Side-chain replacements in a minibinder against a DUF302 protein

The target is a DUF302 domain-containing protein from Sulfolobaceae.

Target sequence: MHIVKCKFSFNECEEKIKNEIKRLNAILFTEIDHKKNAEEVGLELNKCKVLYFGNPKVGTILMQKKIEISYDLPLRVSIWEKDGETYIAYKLPSEIAKEYSIESEVLKKMDEFIQTIISSVT

Starting binder sequence: SNMTLDEVLKIFFDKADNDPTEESVREAYEILKAYLKENGMDDGADVLDFFYGLEMSIIRGAQ

All structures and binding outcomes here are computed predictions, not experimental measurements.

1. Q: Binder I58, in helix 3, only grazes target E112 and T116. Is I58K predicted to favour or disfavour binding? A: It favours predicted binding and enters the running best. K58 forms a salt bridge with target E112, and binder L54 gains packing against target L24. The new charge pair probably outweighs any repulsion from nearby target K109.

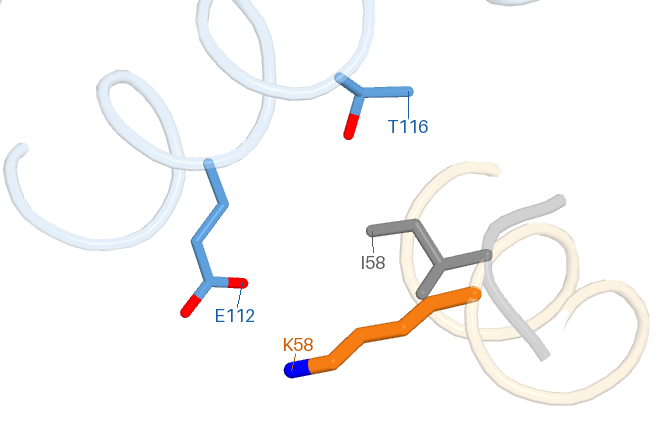
I58K beside target E112 and T116, with the old side chain gray, the new one orange and target residues blue. These views use one predicted model apiece and draw its polar contacts as dashes; the discussion ignores those that don't recur across predictions.

2. Q: Binder S57, in helix 3, hydrogen-bonds to target R23. True or false: S57A strengthens predicted binding. A: False; predicted binding is essentially unchanged, and S57 stays. Alanine loses the bond and merely brushes target R23 and L24, suggesting that this hydrogen bond adds little.

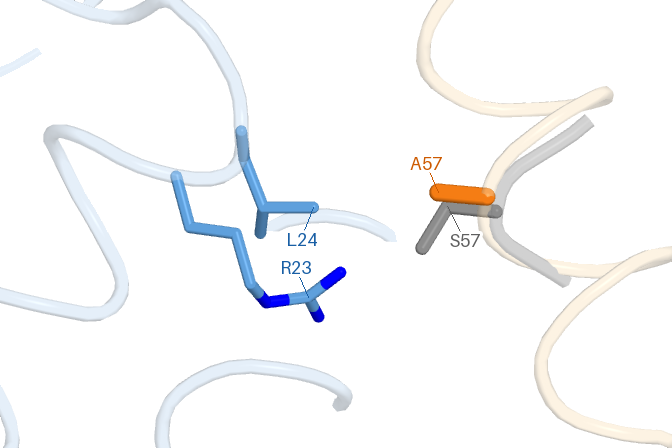
S57A beside target R23 and L24.

3. Q: In helix 3, binder F50 rests against target N25, N55, V58 and F113, while binder M56 has no lasting target contact. Tighter or looser binding after F50W with M56I? A: Tighter, by prediction, and both are carried forward. W50 keeps those packing partners and adds hydrogen bonds to the backbone of target L24 and N25, while I56 makes no persistent contact. Tryptophan's combination of a broad ring and an NH donor is the likelier explanation, though the trial does not separate the replacements.

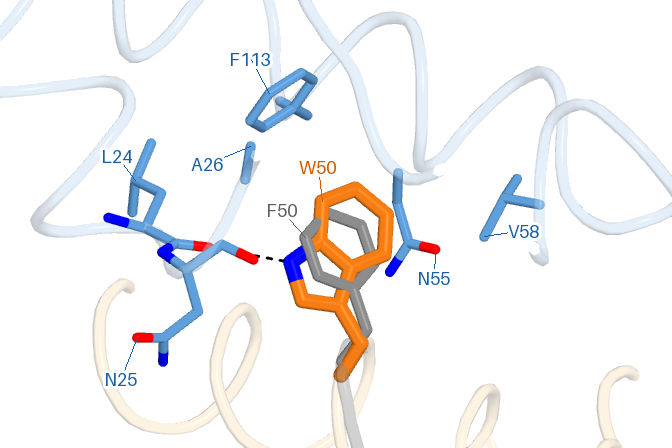
F50W among target L24, N25, A26, N55, V58 and F113.

4. Q: Binder L54, in helix 3, lies against target L24 and F113. Does the L54F variant lose affinity? A: Yes, predicted affinity falls sharply, so L54 stays. F54 keeps both partners and reaches target E112, but the salt bridge from binder D43 to target K57 disappears. The bulkier ring may shift how the helix sits.

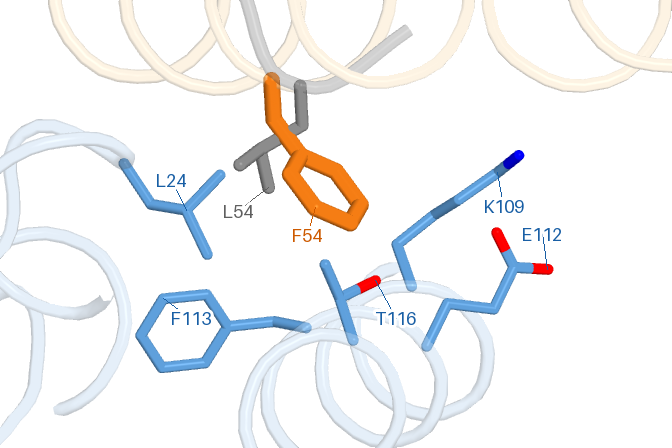
L54F among target L24, K109, E112, F113 and T116.

5. Q: Binder W50 bonds to the backbone of target L24 and N25 and nestles against N25, N55, V58 and F113. What does W50T do to binding? A: It greatly weakens predicted binding, so W50 stays. Threonine packs against and hydrogen-bonds to target N55 alone. Binder D43 and S57 also lose their links to target K57 and R23, respectively. A small polar side chain apparently cannot fill the space that an aromatic ring covers.

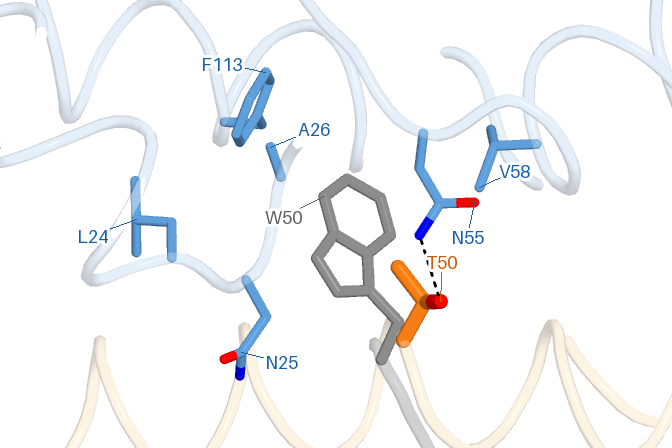
W50T among target L24, N25, A26, N55, V58 and F113.

6. Q: Binder D6, in helix 1, forms a salt bridge with target K65. Is the D6E variant worse at binding than the running best? A: No, it is predicted to be better, and it becomes the running best. E6 keeps the bridge, packs against target S104, and hydrogen-bonds to S104 and the backbone of target E105. One extra methylene probably gives the carboxylate the reach it needs.

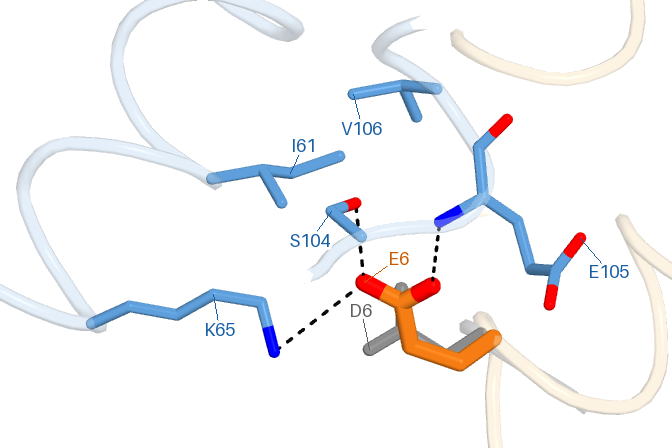
D6E among target I61, K65, S104, E105 and V106.

7. Q: Binder E6 engages target K65, S104 and E105, while binder W50 supplements its packing with bonds to the target's L24 and N25 backbone. Does E6D with W50F favour or disfavour binding? A: The pair disfavours predicted binding, and neither is kept. D6 retains only the K65 bridge. F50 preserves the packing and adds target A26, but has no donor in its ring. Lost hydrogen bonds are a plausible cause, although undoing trial 6 could itself explain a decline, leaving the share of W50F uncertain.

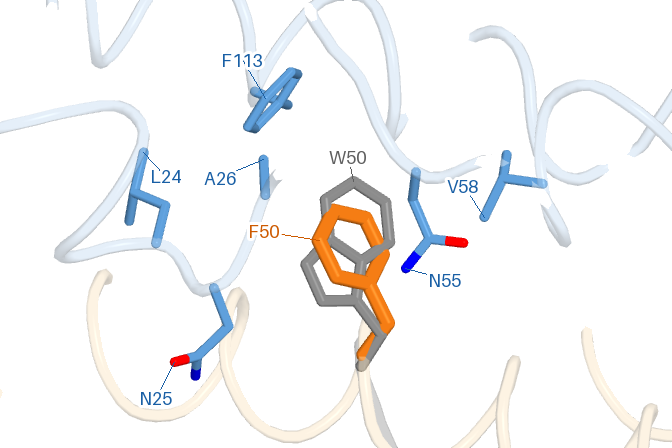
W50F among target L24, N25, A26, N55, V58 and F113.

8. Q: Binder S57 still hydrogen-bonds to target R23 in a running best that now carries E6, W50 and I56. True or false: S57A strengthens binding in this setting. A: False; computed binding is about the same, and S57 stays. Alanine again just skims target R23 and L24, so the hydrogen bond appears dispensable in both backgrounds.

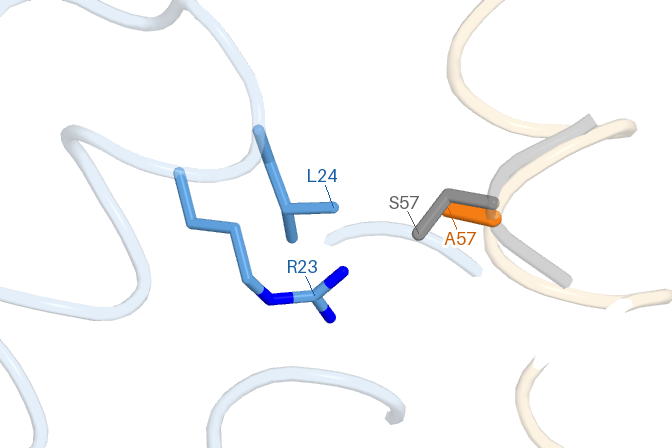
S57A beside target R23 and L24.

9. Q: Binder E6 pairs with target K65 and hydrogen-bonds to target S104 and the E105 backbone. Tighter or looser binding after E6F? A: Much looser, as modelled, so E6 stays. F6 lies against target I61, K65, S104 and V106, and binder L9 and F13 gain packing against V106. However, the glutamate's polar bonds vanish, as does the bridge from binder D17 to target K108. Added nonpolar contact seems a poor substitute for them.

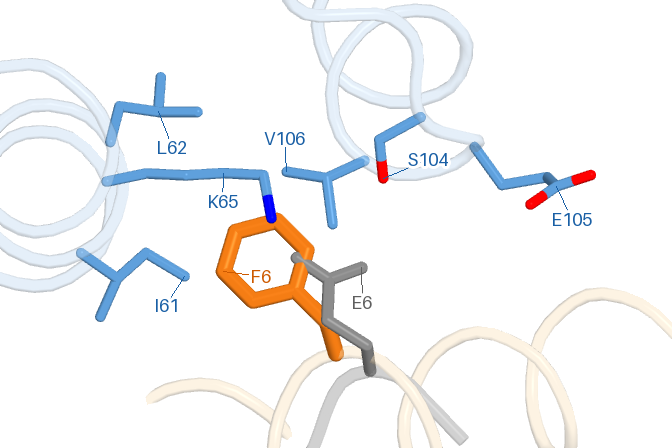
E6F among target I61, L62, K65, S104, E105 and V106.

10. Q: Binder L9, in helix 1, grazes target E105 and V106. Binder E55, in helix 3, packs and forms a salt bridge with target K109, close to target E112. Does the variant with L9I and E55L lose affinity? A: Yes, much predicted affinity is lost, and neither is kept. I9 only brushes V106, and L55 has no stable target contact. Binder D17 loses its bridges to target K108 and K109, and binder F13 leaves target E105. New contacts from binder E6 to the target's V106 backbone and from binder V47 to target V58 do not compensate. The lost charge pairs probably matter, but neither replacement is tested alone.

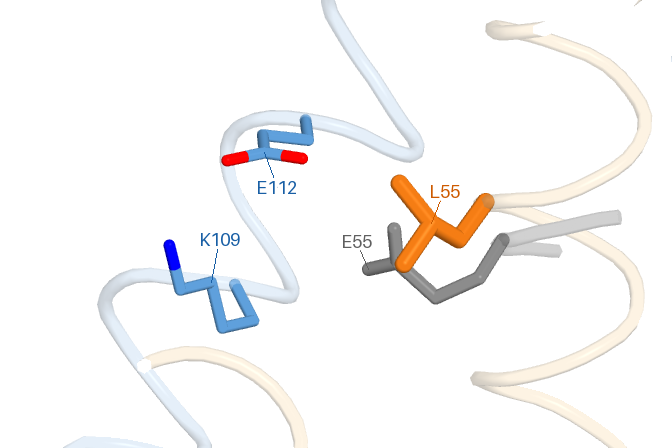
E55L beside target K109 and E112.

11. Q: Binder F13, in helix 1, leans on target E105 and K109, while binder D43, in helix 3, pairs with target K57. What does F13Y with D43L do to binding? A: It severely weakens predicted binding, and both are dropped. Y13 adds a hydrogen bond to the target's E105 backbone and packing against K108. L43 contacts target K57 and I61 without a salt bridge, and binder D17 loses its bridge to target K109. The missing bridges may outweigh the gains, though the blame cannot be divided.

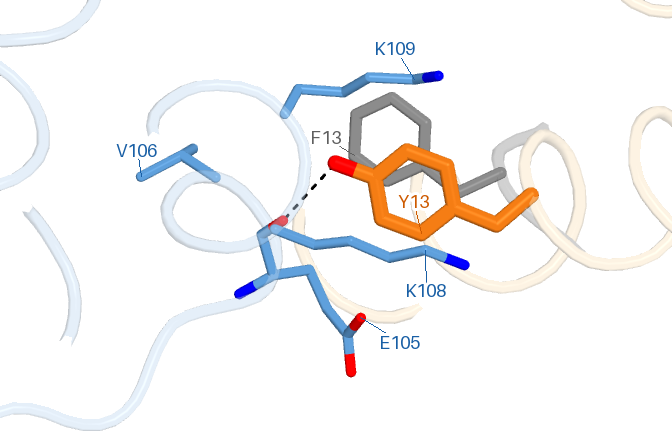
F13Y among target E105, V106, K108 and K109.

12. Q: The ring of binder F13 lies along target E105 and K109. Is the F13E variant worse at binding than the running best? A: Yes, it is predicted to be worse, so F13 stays. E13 forms a bridge to K109 as binder D17 loses its own, and it sits near the like charge of target E112. Packing elsewhere also rearranges. The binder seems to give up useful ring contact merely to exchange one salt bridge for another.

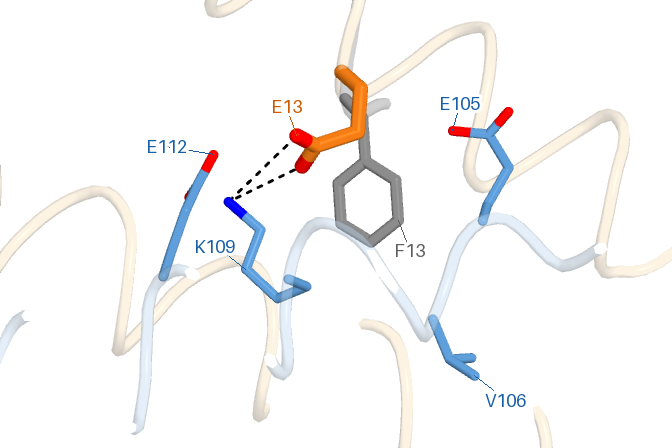
F13E among target E105, V106, K109 and E112.

13. Q: Binder K58 forms a salt bridge with target E112, near target K109. Does K58L favour or disfavour binding? A: It strongly disfavours predicted binding, so K58 stays. Leucine rests against E112 but cannot pair with its charge. Together with trial 1, this suggests that the salt bridge is worth more here than nonpolar contact.

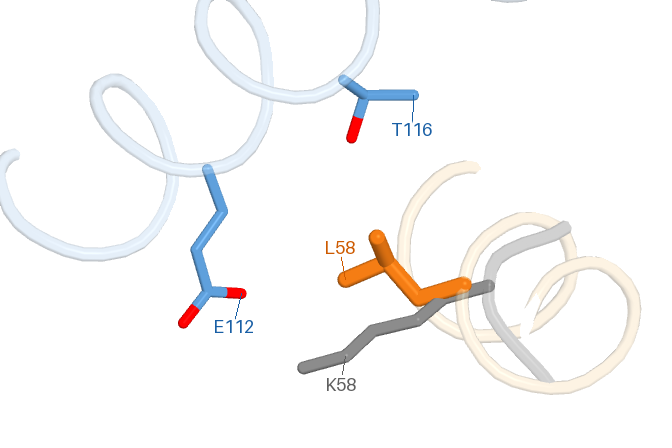
K58L beside target E112 and T116.

14. Q: Binder D17, in helix 1, bridges to target K108 and K109 near target E112, the partner of binder K58. True or false: D17L with K58R strengthens binding. A: False; predicted binding gets far weaker, and neither is kept. Neither L17 nor R58 holds a consistent target contact. Losing the bridges at both sites is the likely cause, with each share unknown. In this variant, keeping a positive charge at position 58 does not preserve the pairing.

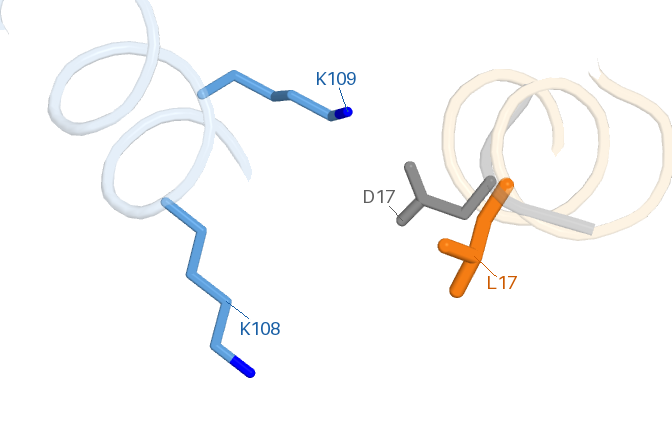
D17L beside target K108 and K109.

15. Q: Binder L5, in helix 1, lightly touches target I61, while binder K58 pairs with target E112. Tighter or looser binding after L5H with K58E? A: Far looser, by prediction, so the running best stands. H5 remains in marginal contact with I61, while E58 puts a negative charge beside E112. Turning attraction into repulsion plausibly explains the loss, although a cost from L5H cannot be excluded.

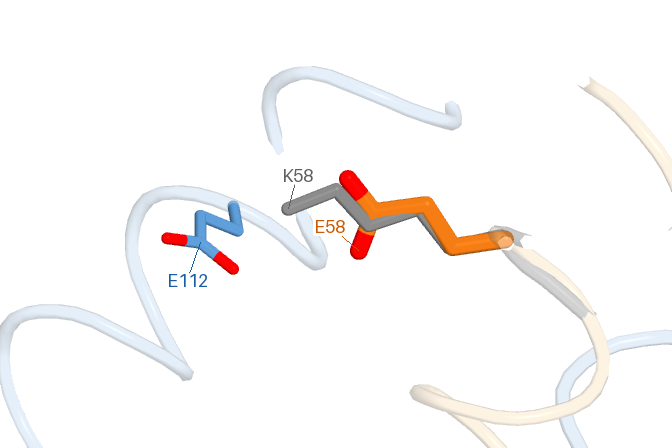
K58E beside target E112.

16. Q: Binder F51, in helix 3, sits against target V58, V106 and K109. Does the F51W variant lose affinity? A: Yes, predicted affinity drops steeply, so F51 stays. W51 exchanges V106 for target M110, and binder F13, V47 and L54 lose their packing against target E105, I61 and F113, respectively. The larger ring probably wedges the surfaces apart.

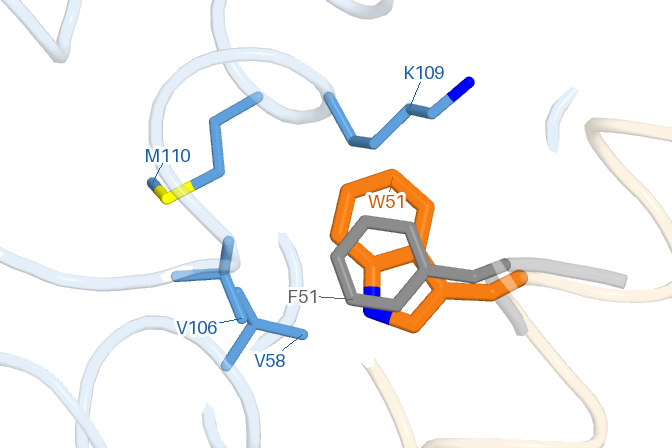
F51W among target V58, V106, K109 and M110.

The overall best is the design from trial 6, carrying D6E, F50W, M56I and I58K. It is predicted to bind far better than the starting design, and its interface is modelled with confidence.

Final binder sequence: SNMTLEEVLKIFFDKADNDPTEESVREAYEILKAYLKENGMDDGADVLDWFYGLEISKIRGAQ

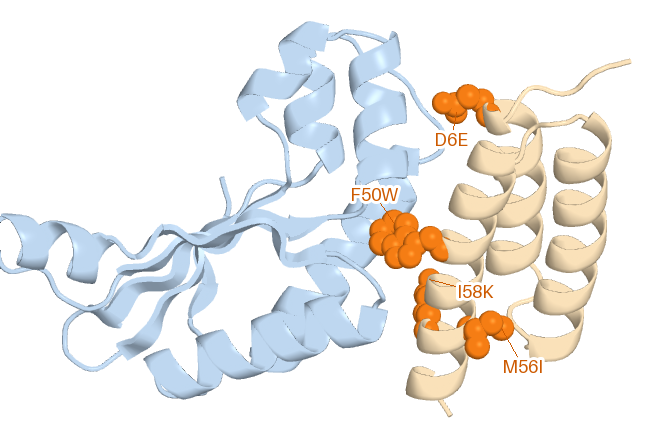
The final complex, with the target pale blue, the binder pale orange and side chains that differ from the start as orange spheres.

Against this target, the predictions favour a closely fitted nonpolar centre on binder helix 3. Position 50 suits a large aromatic, probably best a tryptophan that can bond to the target backbone. Beside it, F51 and L54 fare much better than the bulkier residues tried. On helix 1, F13 is preferred to an acid.

Around that centre, the predictions favour complementary charges with the right reach: binder E6 for target K65, S104 and the E105 backbone, and binder K58 for target E112. Binder D17, D43 and E55 face target lysines and appear worth keeping acidic, although each is replaced only alongside another position. Binder position 57 tolerates serine or alanine, and position 56 has no demonstrated role. The changes to avoid are shrinking position 50 to a small polar residue, enlarging 51 or 54, placing further acids beside target E112, and trading salt bridges for nonpolar contact.